# Antibody substitutions against a DjlA N-terminal domain protein

The target is a co-chaperone DjlA N-terminal domain-containing protein from Alphaproteobacteria.

Target sequence, whose residues carry no prefix: MISHQDALIYTMVMVSAADNDITDAELSAMARRVRYLPVFAGFDSERLTEVTRDCAARLGEEDGLDNTLILIRDALSKKMRETAYVFACEIVLSDGEISQEELRILELIRHRLDIDRLVGSAIERAMAARYLRPGDV

Starting antibody Fv, with heavy (H:) and light (L:) chains each numbered sequentially: VH: EVQLVQSGAEVKKPGSSVKVSCKASGGTFSFATFSWVRQAPGQGLEWMGGISVFAGTANYAQKFQGRVTITADESTSTAYMELSSLRSEDTAVYYCARSNSIVGGGALSWGQGTLVTVSS VL: NFMLTQPHSVSESPGKTVTISCTRSSGDIRDYYVYWYQQRPGSAPTTVIYRNNKRPSGVPDRFSGSIDSSSNSASLTISGLKTEDEADYYCQSHGLFSQFTVFGGGTKLTVL

Predicted complex (target, then binder):
Amino acid sequence: MISHQDALIYTMVMVSAADNDITDAELSAMARRVRYLPVFAGFDSERLTEVTRDCAARLGEEDGLDNTLILIRDALSKKMRETAYVFACEIVLSDGEISQEELRILELIRHRLDIDRLVGSAIERAMAARYLRPGDV
Amino acid sequence: EVQLVQSGAEVKKPGSSVKVSCKASGGTFSFATFSWVRQAPGQGLEWMGGISVFAGTANYAQKFQGRVTITADESTSTAYMELSSLRSEDTAVYYCARSNSIVGGGALSWGQGTLVTVSS
Amino acid sequence: NFMLTQPHSVSESPGKTVTISCTRSSGDIRDYYVYWYQQRPGSAPTTVIYRNNKRPSGVPDRFSGSIDSSSNSASLTISGLKTEDEADYYCQSHGLFSQFTVFGGGTKLTVL
Repeated sequence: MISHQDALIYTMVMVSAADNDITDAELSAMARRVRYLPVFAGFDSERLTEVTRDCAARLGEEDGLDNTLILIRDALSKKMRETAYVFACEIVLSDGEISQEELRILELIRHRLDIDRLVGSAIERAMAARYLRPGDV
Repeated sequence: EVQLVQSGAEVKKPGSSVKVSCKASGGTFSFATFSWVRQAPGQGLEWMGGISVFAGTANYAQKFQGRVTITADESTSTAYMELSSLRSEDTAVYYCARSNSIVGGGALSWGQGTLVTVSS
Repeated sequence: NFMLTQPHSVSESPGKTVTISCTRSSGDIRDYYVYWYQQRPGSAPTTVIYRNNKRPSGVPDRFSGSIDSSSNSASLTISGLKTEDEADYYCQSHGLFSQFTVFGGGTKLTVL
């Protein structure tokens, strides 16, 4: 069983890797969330690269996506599963145009973490508002 | 912009081993996944296995499990595939292929291929 | 285990449009990436479509890829066919995060 903080990082890695390479810029963005968000209080930030590599290794295994989602779900409380979904939505929306593959990953996370339908819709709406582009008025 | 240059053709005897190299230039080697794909004369493409450089993990097709070893050397930006216990049906062109994904297979760039001929 | 089924051959006239199918035997195609490779005789493969519908730099926009969940298949569509498009075409699929992958059997495209 992985820690709840590792599970939140796994969620971010999974979404970041779905349609894009994980770059130094993306690792830095994860590091900022880990450093400043209260849910990561006490997390050793020097472990971020190790946790990211562990996630990539698990995902690459046979049935790795399903098994990783089970690990994440089992490590997170109901409230923390909602936090995970917030991170997933934020990552998808911050990159501009949303791909069908990114929408599929959000759907999987919402269902596999048992996110309440109304809560999931509220999170999606809030994140869409947060990342509104200048041209979308 | 990523170029993959493979080692030269080899002629091998049955029962021996071959190690093919694939030197990458361009891109970030540490965030790449390399696949090894072979093509016997007149046949289609066959995936042998691959390695995620970032994760440090290699995975192999069941057919080759136990005979193939895939590695990567970040210091030289080179991926390797070694196939042991060679048989005549291993005669093929061996390709390396690269993606920019730390977790997934697939290919954006292909090496030129390395002909390995296994004959007595 | 799953299989990717492609037609053995397709043909079409210059200037026309051809579609090459790649049907997945099991598992929902939306949980996988599909790639398309072109291989001319005596040459290494080249990537014409990656991650379902994206074109690498240098690939003409007359090449397009799509997936169809109702038929559990992927398609490579080549519009404005040119004689230089005559080649073998392979689909490949892997899970969104998996290195484990499968190639289709290949399709010989003839431009008549």

Every structure and effect on binding here is a prediction model's guess, presumably a sensible one, rather than a measurement.

## Round 1: H:F54->S/H:N100->R

What happens with serine at H:54 in CDR-H2 and arginine at H:100 in CDR-H3?

The pair is predicted to weaken binding greatly. In the starting design, H:F54 rests against the target's helical T52 and R53, with a backbone hydrogen bond to R53, while H:N100 lies against D21. The variant has no reliable bound arrangement. Losing the aromatic ring is a plausible cause, but this round cannot separate the substitutions. The start remains the current lead.

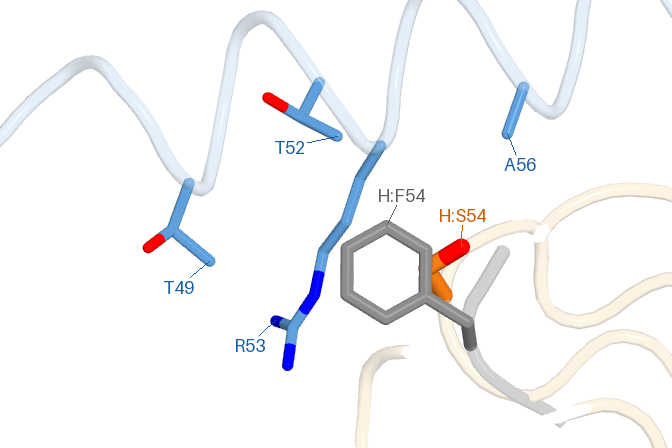
H:F54->S beside target T52, R53 and A56, with the old side chain gray, the new one orange and target residues blue. The close-ups each come from a single predicted structure, whose polar contacts are dashed; some don't hold up in repeat predictions, and the text doesn't count them.

## Round 2: H:N100->D/L:F97->E

How do acidic side chains fare in CDR-H3 and CDR-L3?

Together they are predicted to weaken binding severely. L:F97 normally sits in a nonpolar patch formed by M14, A17, A18, L59, L65 and I105. Glutamate would bury a charge there, and H:D100 would face the like-charged D21. Either could hurt, though the modelled complex is too uncertain to show which.

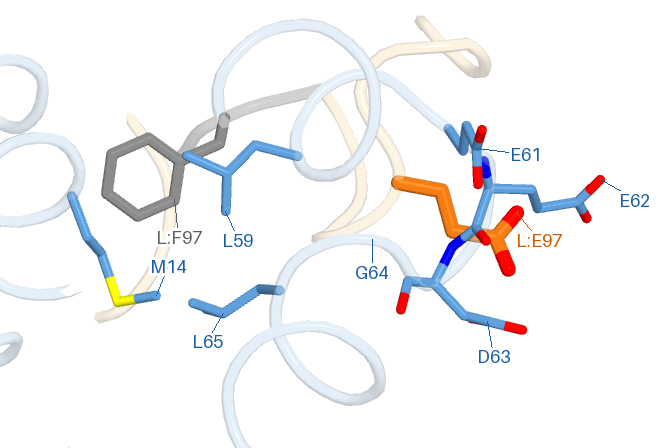
L:F97->E laid onto the earlier design's pose, near target M14, L59 and L65.

## Round 3: H:F54->Q

What does glutamine do at H:54 on its own?

It is predicted to weaken binding sharply. The antibody no longer settles convincingly on the target, so a change at this position alone can undo the modelled interface. A flexible amide presumably cannot replace the flat face that phenylalanine presents to T52 and R53.

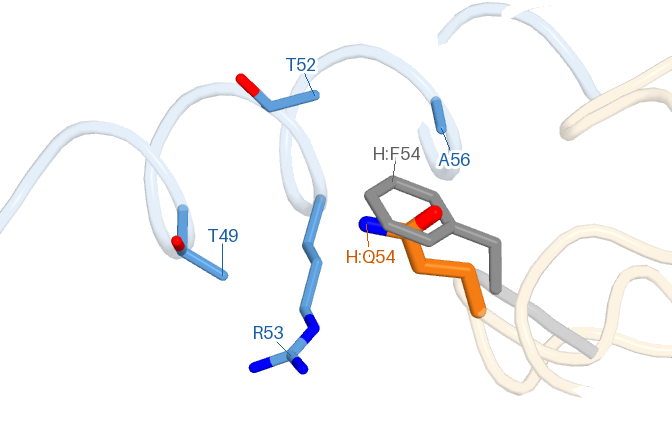
H:F54->Q with target T49, T52, R53 and A56.

## Round 4: H:F54->D

How does aspartate compare at the same position?

Binding is again predicted to weaken greatly. An acid could in principle pair with R53, but no dependable complex emerges. The likely lesson is that an opposite charge does not make up for the ring's packing against this helix.

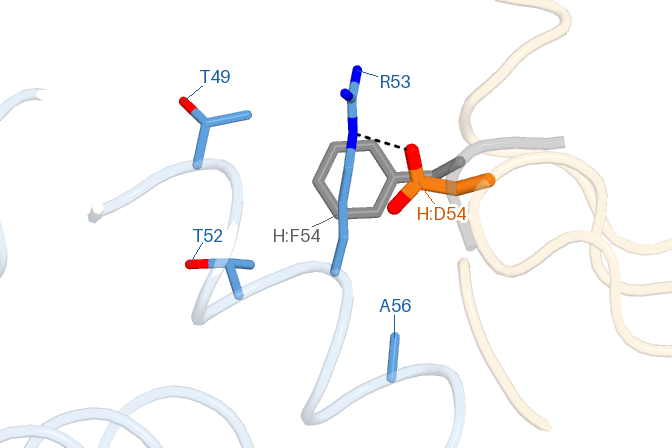
H:F54->D next to target T52, R53 and A56.

## Round 5: L:N52->H

What follows when histidine replaces this CDR-L2 asparagine?

The substitution is predicted to strengthen binding, and the variant becomes the current lead. L:N52 hydrogen-bonds to E101, whereas histidine only grazes it, so the local contact does not explain the gain.

Elsewhere, L:K54 gains a salt bridge to E101, L:S98 hydrogen-bonds to the E61 backbone, and the backbones of L:Q99 and G60 pair up, while H:N100 eases away from D21. The benefit may come from this wider adjustment.

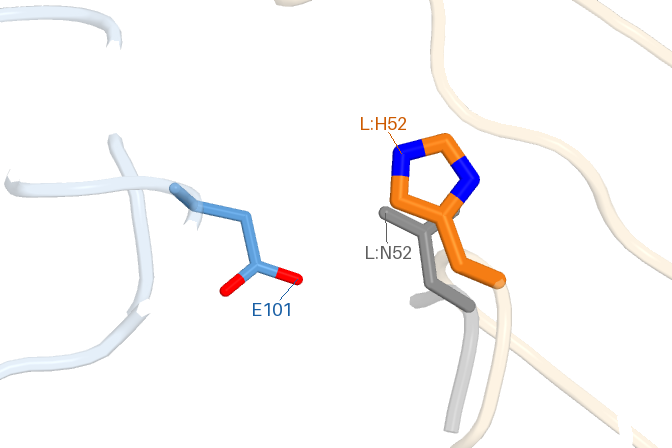
L:N52->H beside target E101.

## Round 6: L:L96->Y

What is the effect of tyrosine at L:96 in CDR-L3?

Predicted binding is about the same, and the current lead stands. Leucine touches L65 and I105; tyrosine keeps I105 and trades L65 for E101. The salt bridge from L:K54 to E101 also disappears, so gains and losses may cancel.

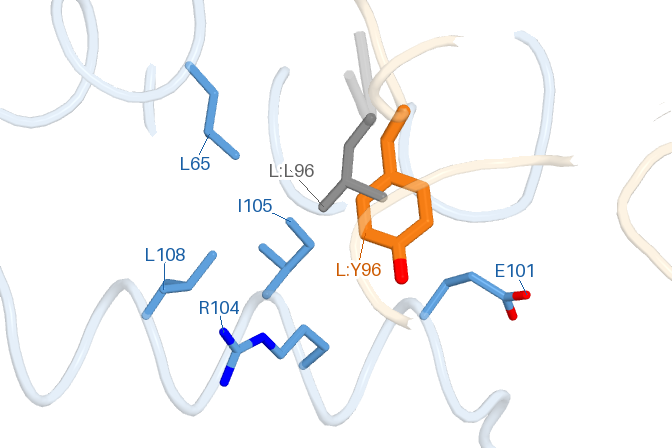
L:L96->Y among target L65, E101, R104 and I105.

## Round 7: H:N100->Y

How does CDR-H3 respond to a tyrosine at H:100?

This substitution is predicted to weaken binding and is dropped. In the current lead, asparagine only brushes D21, while tyrosine presses against it. Covering a carboxylate with a bulky ring may deprive it of water without offering a good polar partner.

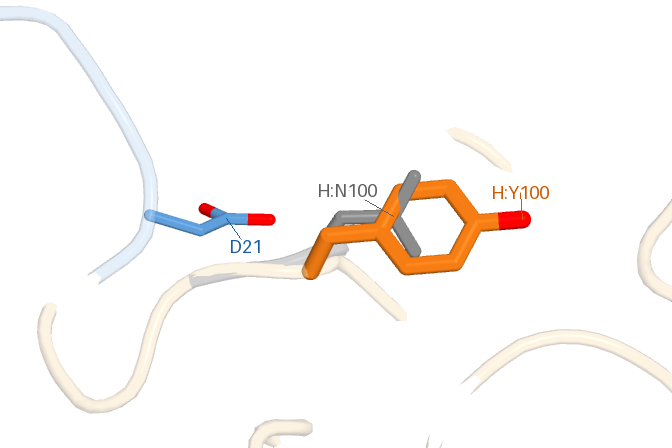
H:N100->Y beside target D21.

## Round 8: L:K54->R

Does it matter which basic residue occupies L:54 in CDR-L2?

Arginine is predicted to leave binding essentially unchanged, so lysine stays. Lysine forms salt bridges with D19 and E101, whereas arginine hardly reaches E101, and L:H52 moves against that residue instead. Either this packing compensates or the bridges contribute little.

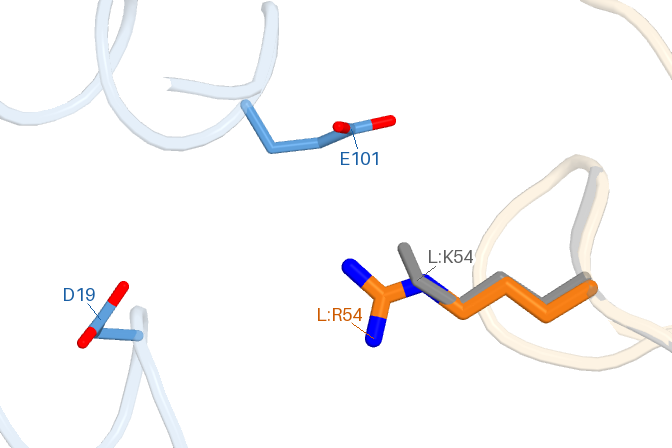
L:K54->R with target D19 and E101.

## Round 9: L:F97->Y

What comes of adding a hydroxyl to the L:97 ring?

Little changes in predicted binding, and phenylalanine is retained. Tyrosine occupies the same nonpolar patch and adds a hydrogen bond to the M14 backbone, while L:K54 loses its bridges to D19 and E101. The patch appears to accept either aromatic ring, with no net reward for the hydroxyl.

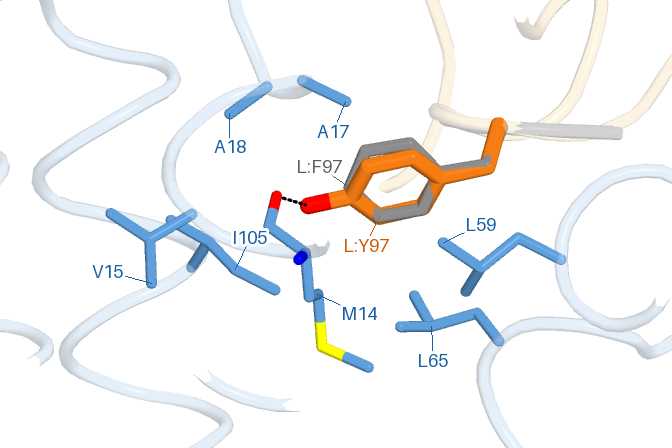
L:F97->Y among target M14, A17, A18, L59, L65 and I105.

## Round 10: H:F54->L

How does leucine, another hydrophobic residue, fare at H:54?

Leucine is predicted to weaken binding drastically, leaving no trustworthy placement of the antibody. Hydrophobicity alone therefore seems insufficient. The surface at T52 and R53 probably needs the reach and flat shape of the aromatic ring.

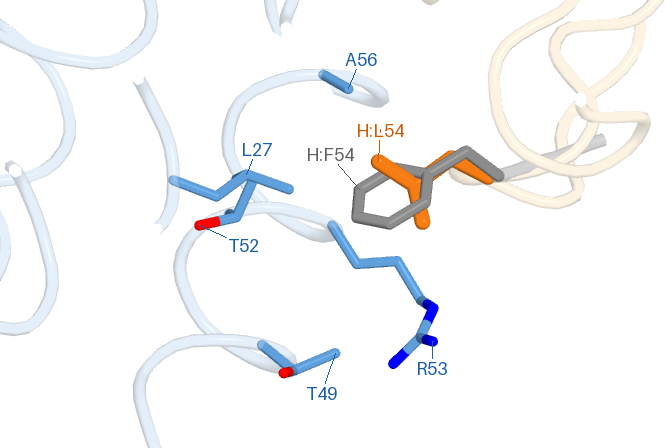
H:F54->L near target L27, T52, R53 and A56.

## Round 11: L:R30->D

What does reversing the charge at L:30 in CDR-L1 do?

Binding is predicted to hold roughly steady, and the current lead is kept. L:R30 lies near the like-charged R104. Aspartate removes that apparent repulsion but makes only glancing contact, with no salt bridge, and L:K54 loses its bridge to D19. The original charge mismatch may cost little.

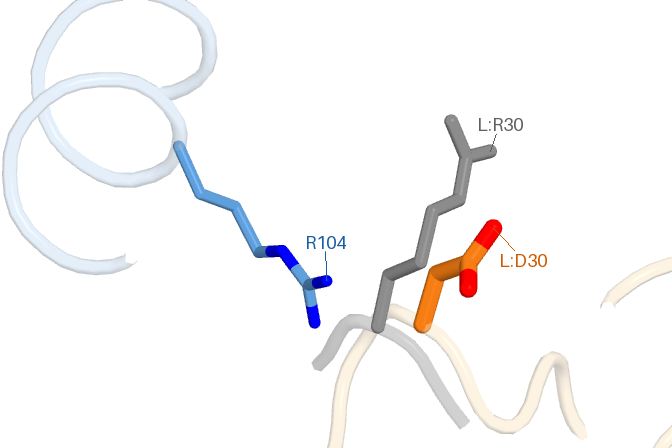
L:R30->D beside target R104.

## Round 12: H:N100->R/L:Q99->A

What happens when arginine at H:100 is combined with alanine at L:99 in CDR-L3?

The combination is predicted to weaken binding and is set aside. H:R100 turns a marginal contact with D21 into a salt bridge. However, L:A99 merely rests on G60, without the backbone hydrogen bond of L:Q99, and the links from L:S98 to E61 and from L:K54 to D19 vanish. These losses may outweigh the new bridge, although neither substitution can be blamed individually.

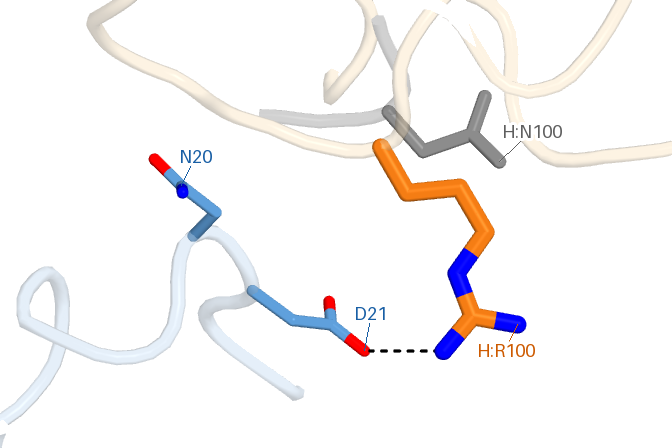
H:N100->R with target N20 and D21.

## Round 13: H:F31->K/L:L96->Y

What results from lysine at H:31 in CDR-H1 together with tyrosine at L:96?

The pair is predicted to strengthen binding, and both join L:H52 in the current lead. H:F31 lies against the polar T23 and D24, whereas lysine forms a salt bridge with D24. L:Y96 contacts E101, R104 and I105, in place of leucine's L65 and I105. Meanwhile, H:I102 leaves A56 and L:K54 loses its bridge to E101.

Tyrosine alone is neutral in round 6, which points to the lysine, a natural match for an acidic surface. It is not tested alone, however, so the two may cooperate.

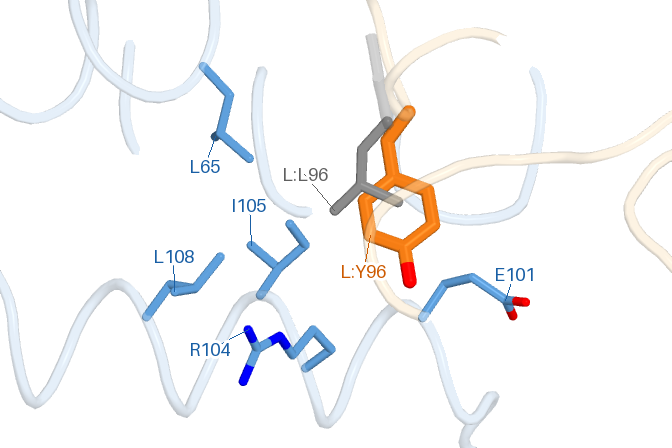
L:L96->Y with target L65, E101, R104, I105 and L108.

## Round 14: H:S101->G

What is the effect of removing the side chain at H:101 in CDR-H3?

Binding is predicted to strengthen, so glycine is carried into the current lead. H:S101 makes a backbone hydrogen bond to D21, while glycine only skims N20 and D21. Its neighbours H:I102 and H:V103, however, now form backbone-to-backbone hydrogen bonds with N20, and H:K31 bonds to the I22 backbone. Glycine's conformational freedom probably lets CDR-H3 fit more closely along this target loop.

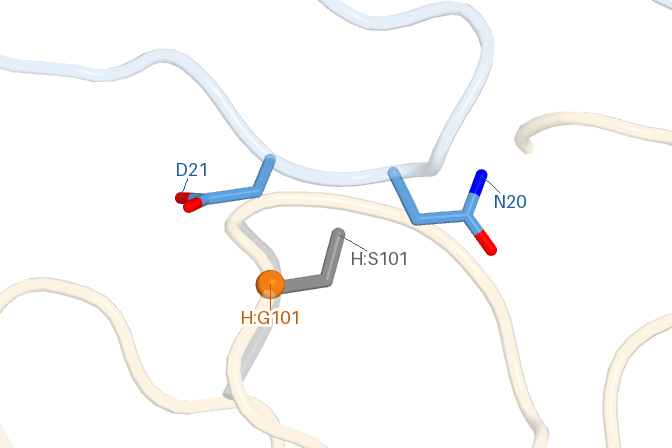
H:S101->G beside target N20 and D21.

## Round 15: L:Y35->R

How does arginine fare at L:35 in CDR-L1?

It is predicted to weaken binding greatly. The tyrosine scarcely meets N20, and the variant yields no credible complex, so direct contacts do not explain the result. The ring may support the surrounding antibody loops in a way that a flexible, charged side chain cannot.

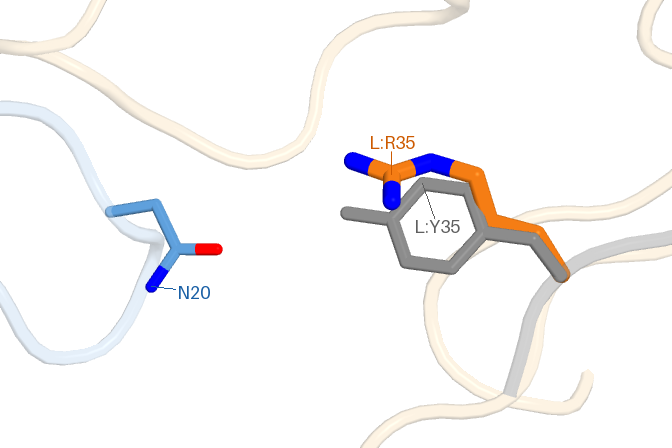
L:Y35->R laid onto the earlier design's pose, near target N20.

## Round 16: H:F54->D

What does aspartate at H:54 do in the current lead?

As in round 4, it is predicted to weaken binding severely. Phenylalanine here covers A56 as well as T52 and R53, and with aspartate the antibody's position becomes uncertain. The gains elsewhere apparently do not make the ring dispensable.

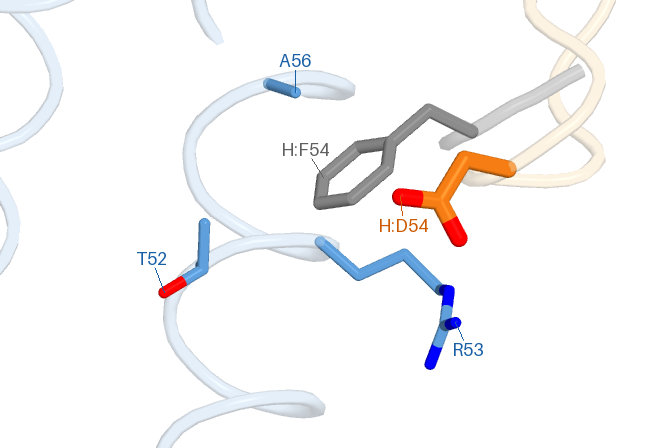
H:F54->D laid onto the earlier design's pose, with target T52, R53 and A56.

## Round 17: L:D28->P

What follows from placing proline at L:28 in CDR-L1?

No appreciable change in binding is predicted, and aspartate stays. L:D28 only brushes R104, and proline has no consistent target contact. This peripheral position seems to need neither the charge nor much backbone freedom.

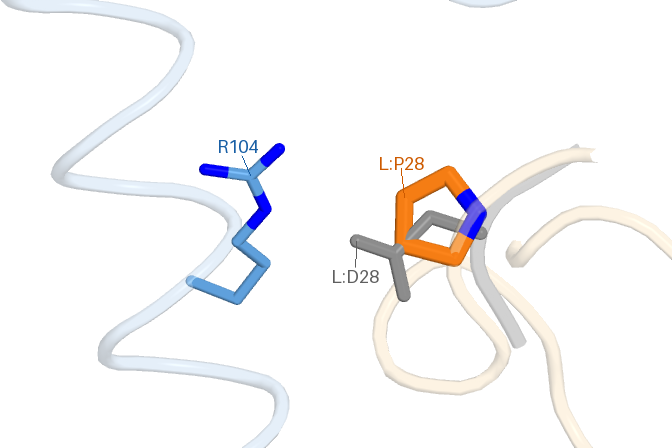
L:D28->P near target R104.

## The resulting design and what the target wants

The best design overall comes from round 14 and carries H:F31->K/H:S101->G/L:N52->H/L:L96->Y. Together these substitutions are predicted to strengthen binding greatly over the start, and the interface is modelled with confidence.

Its sequence: VH: EVQLVQSGAEVKKPGSSVKVSCKASGGTFSKATFSWVRQAPGQGLEWMGGISVFAGTANYAQKFQGRVTITADESTSTAYMELSSLRSEDTAVYYCARSNGIVGGGALSWGQGTLVTVSS VL: NFMLTQPHSVSESPGKTVTISCTRSSGDIRDYYVYWYQQRPGSAPTTVIYRHNKRPSGVPDRFSGSIDSSSNSASLTISGLKTEDEADYYCQSHGYFSQFTVFGGGTKLTVL

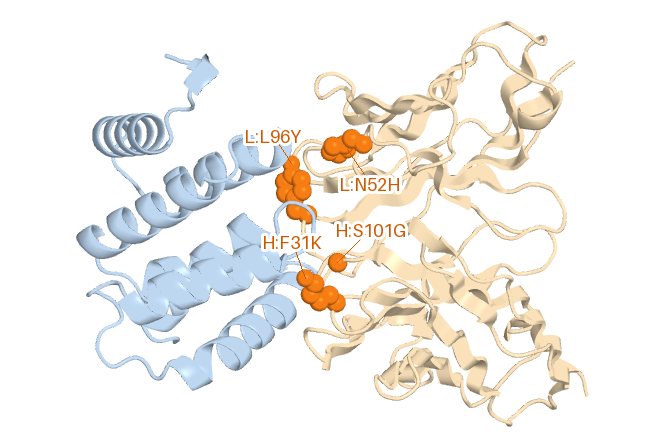
The whole final complex, with the target pale blue, the binder pale orange and side chains that differ from the start as orange spheres.

The predictions favor an interface built on aromatic anchors. H:54 needs phenylalanine against T52, R53 and A56, with H:A55 and H:T57 packing alongside. L:97 takes phenylalanine or tyrosine in the nonpolar patch around M14, L59, L65 and I105.

Along the acidic stretch from D19 to D24, they favor lysine at H:31, which bridges D21 and D24 in the final model, and glycine at H:101, with the H:I102 and H:V103 backbones bonding to N20. Hydrogen bonds to the target backbone also run from L:Y33 to A18, L:R51 to D19, L:S98 to E61 and L:Q99 to G60. Near the helix bearing E101 and R104, histidine is preferred to asparagine at L:52, L:Y96 provides packing, and L:D31 pairs with R104. The substitutions tried at L:28, L:30 and L:54 make little difference.

The predictions argue against aspartate, glutamine or leucine at H:54, arginine at L:35 and tyrosine at H:100. Serine at H:54, a charge at H:100, glutamate at L:97 and alanine at L:99 also look unfavorable, though that evidence comes only from paired substitutions.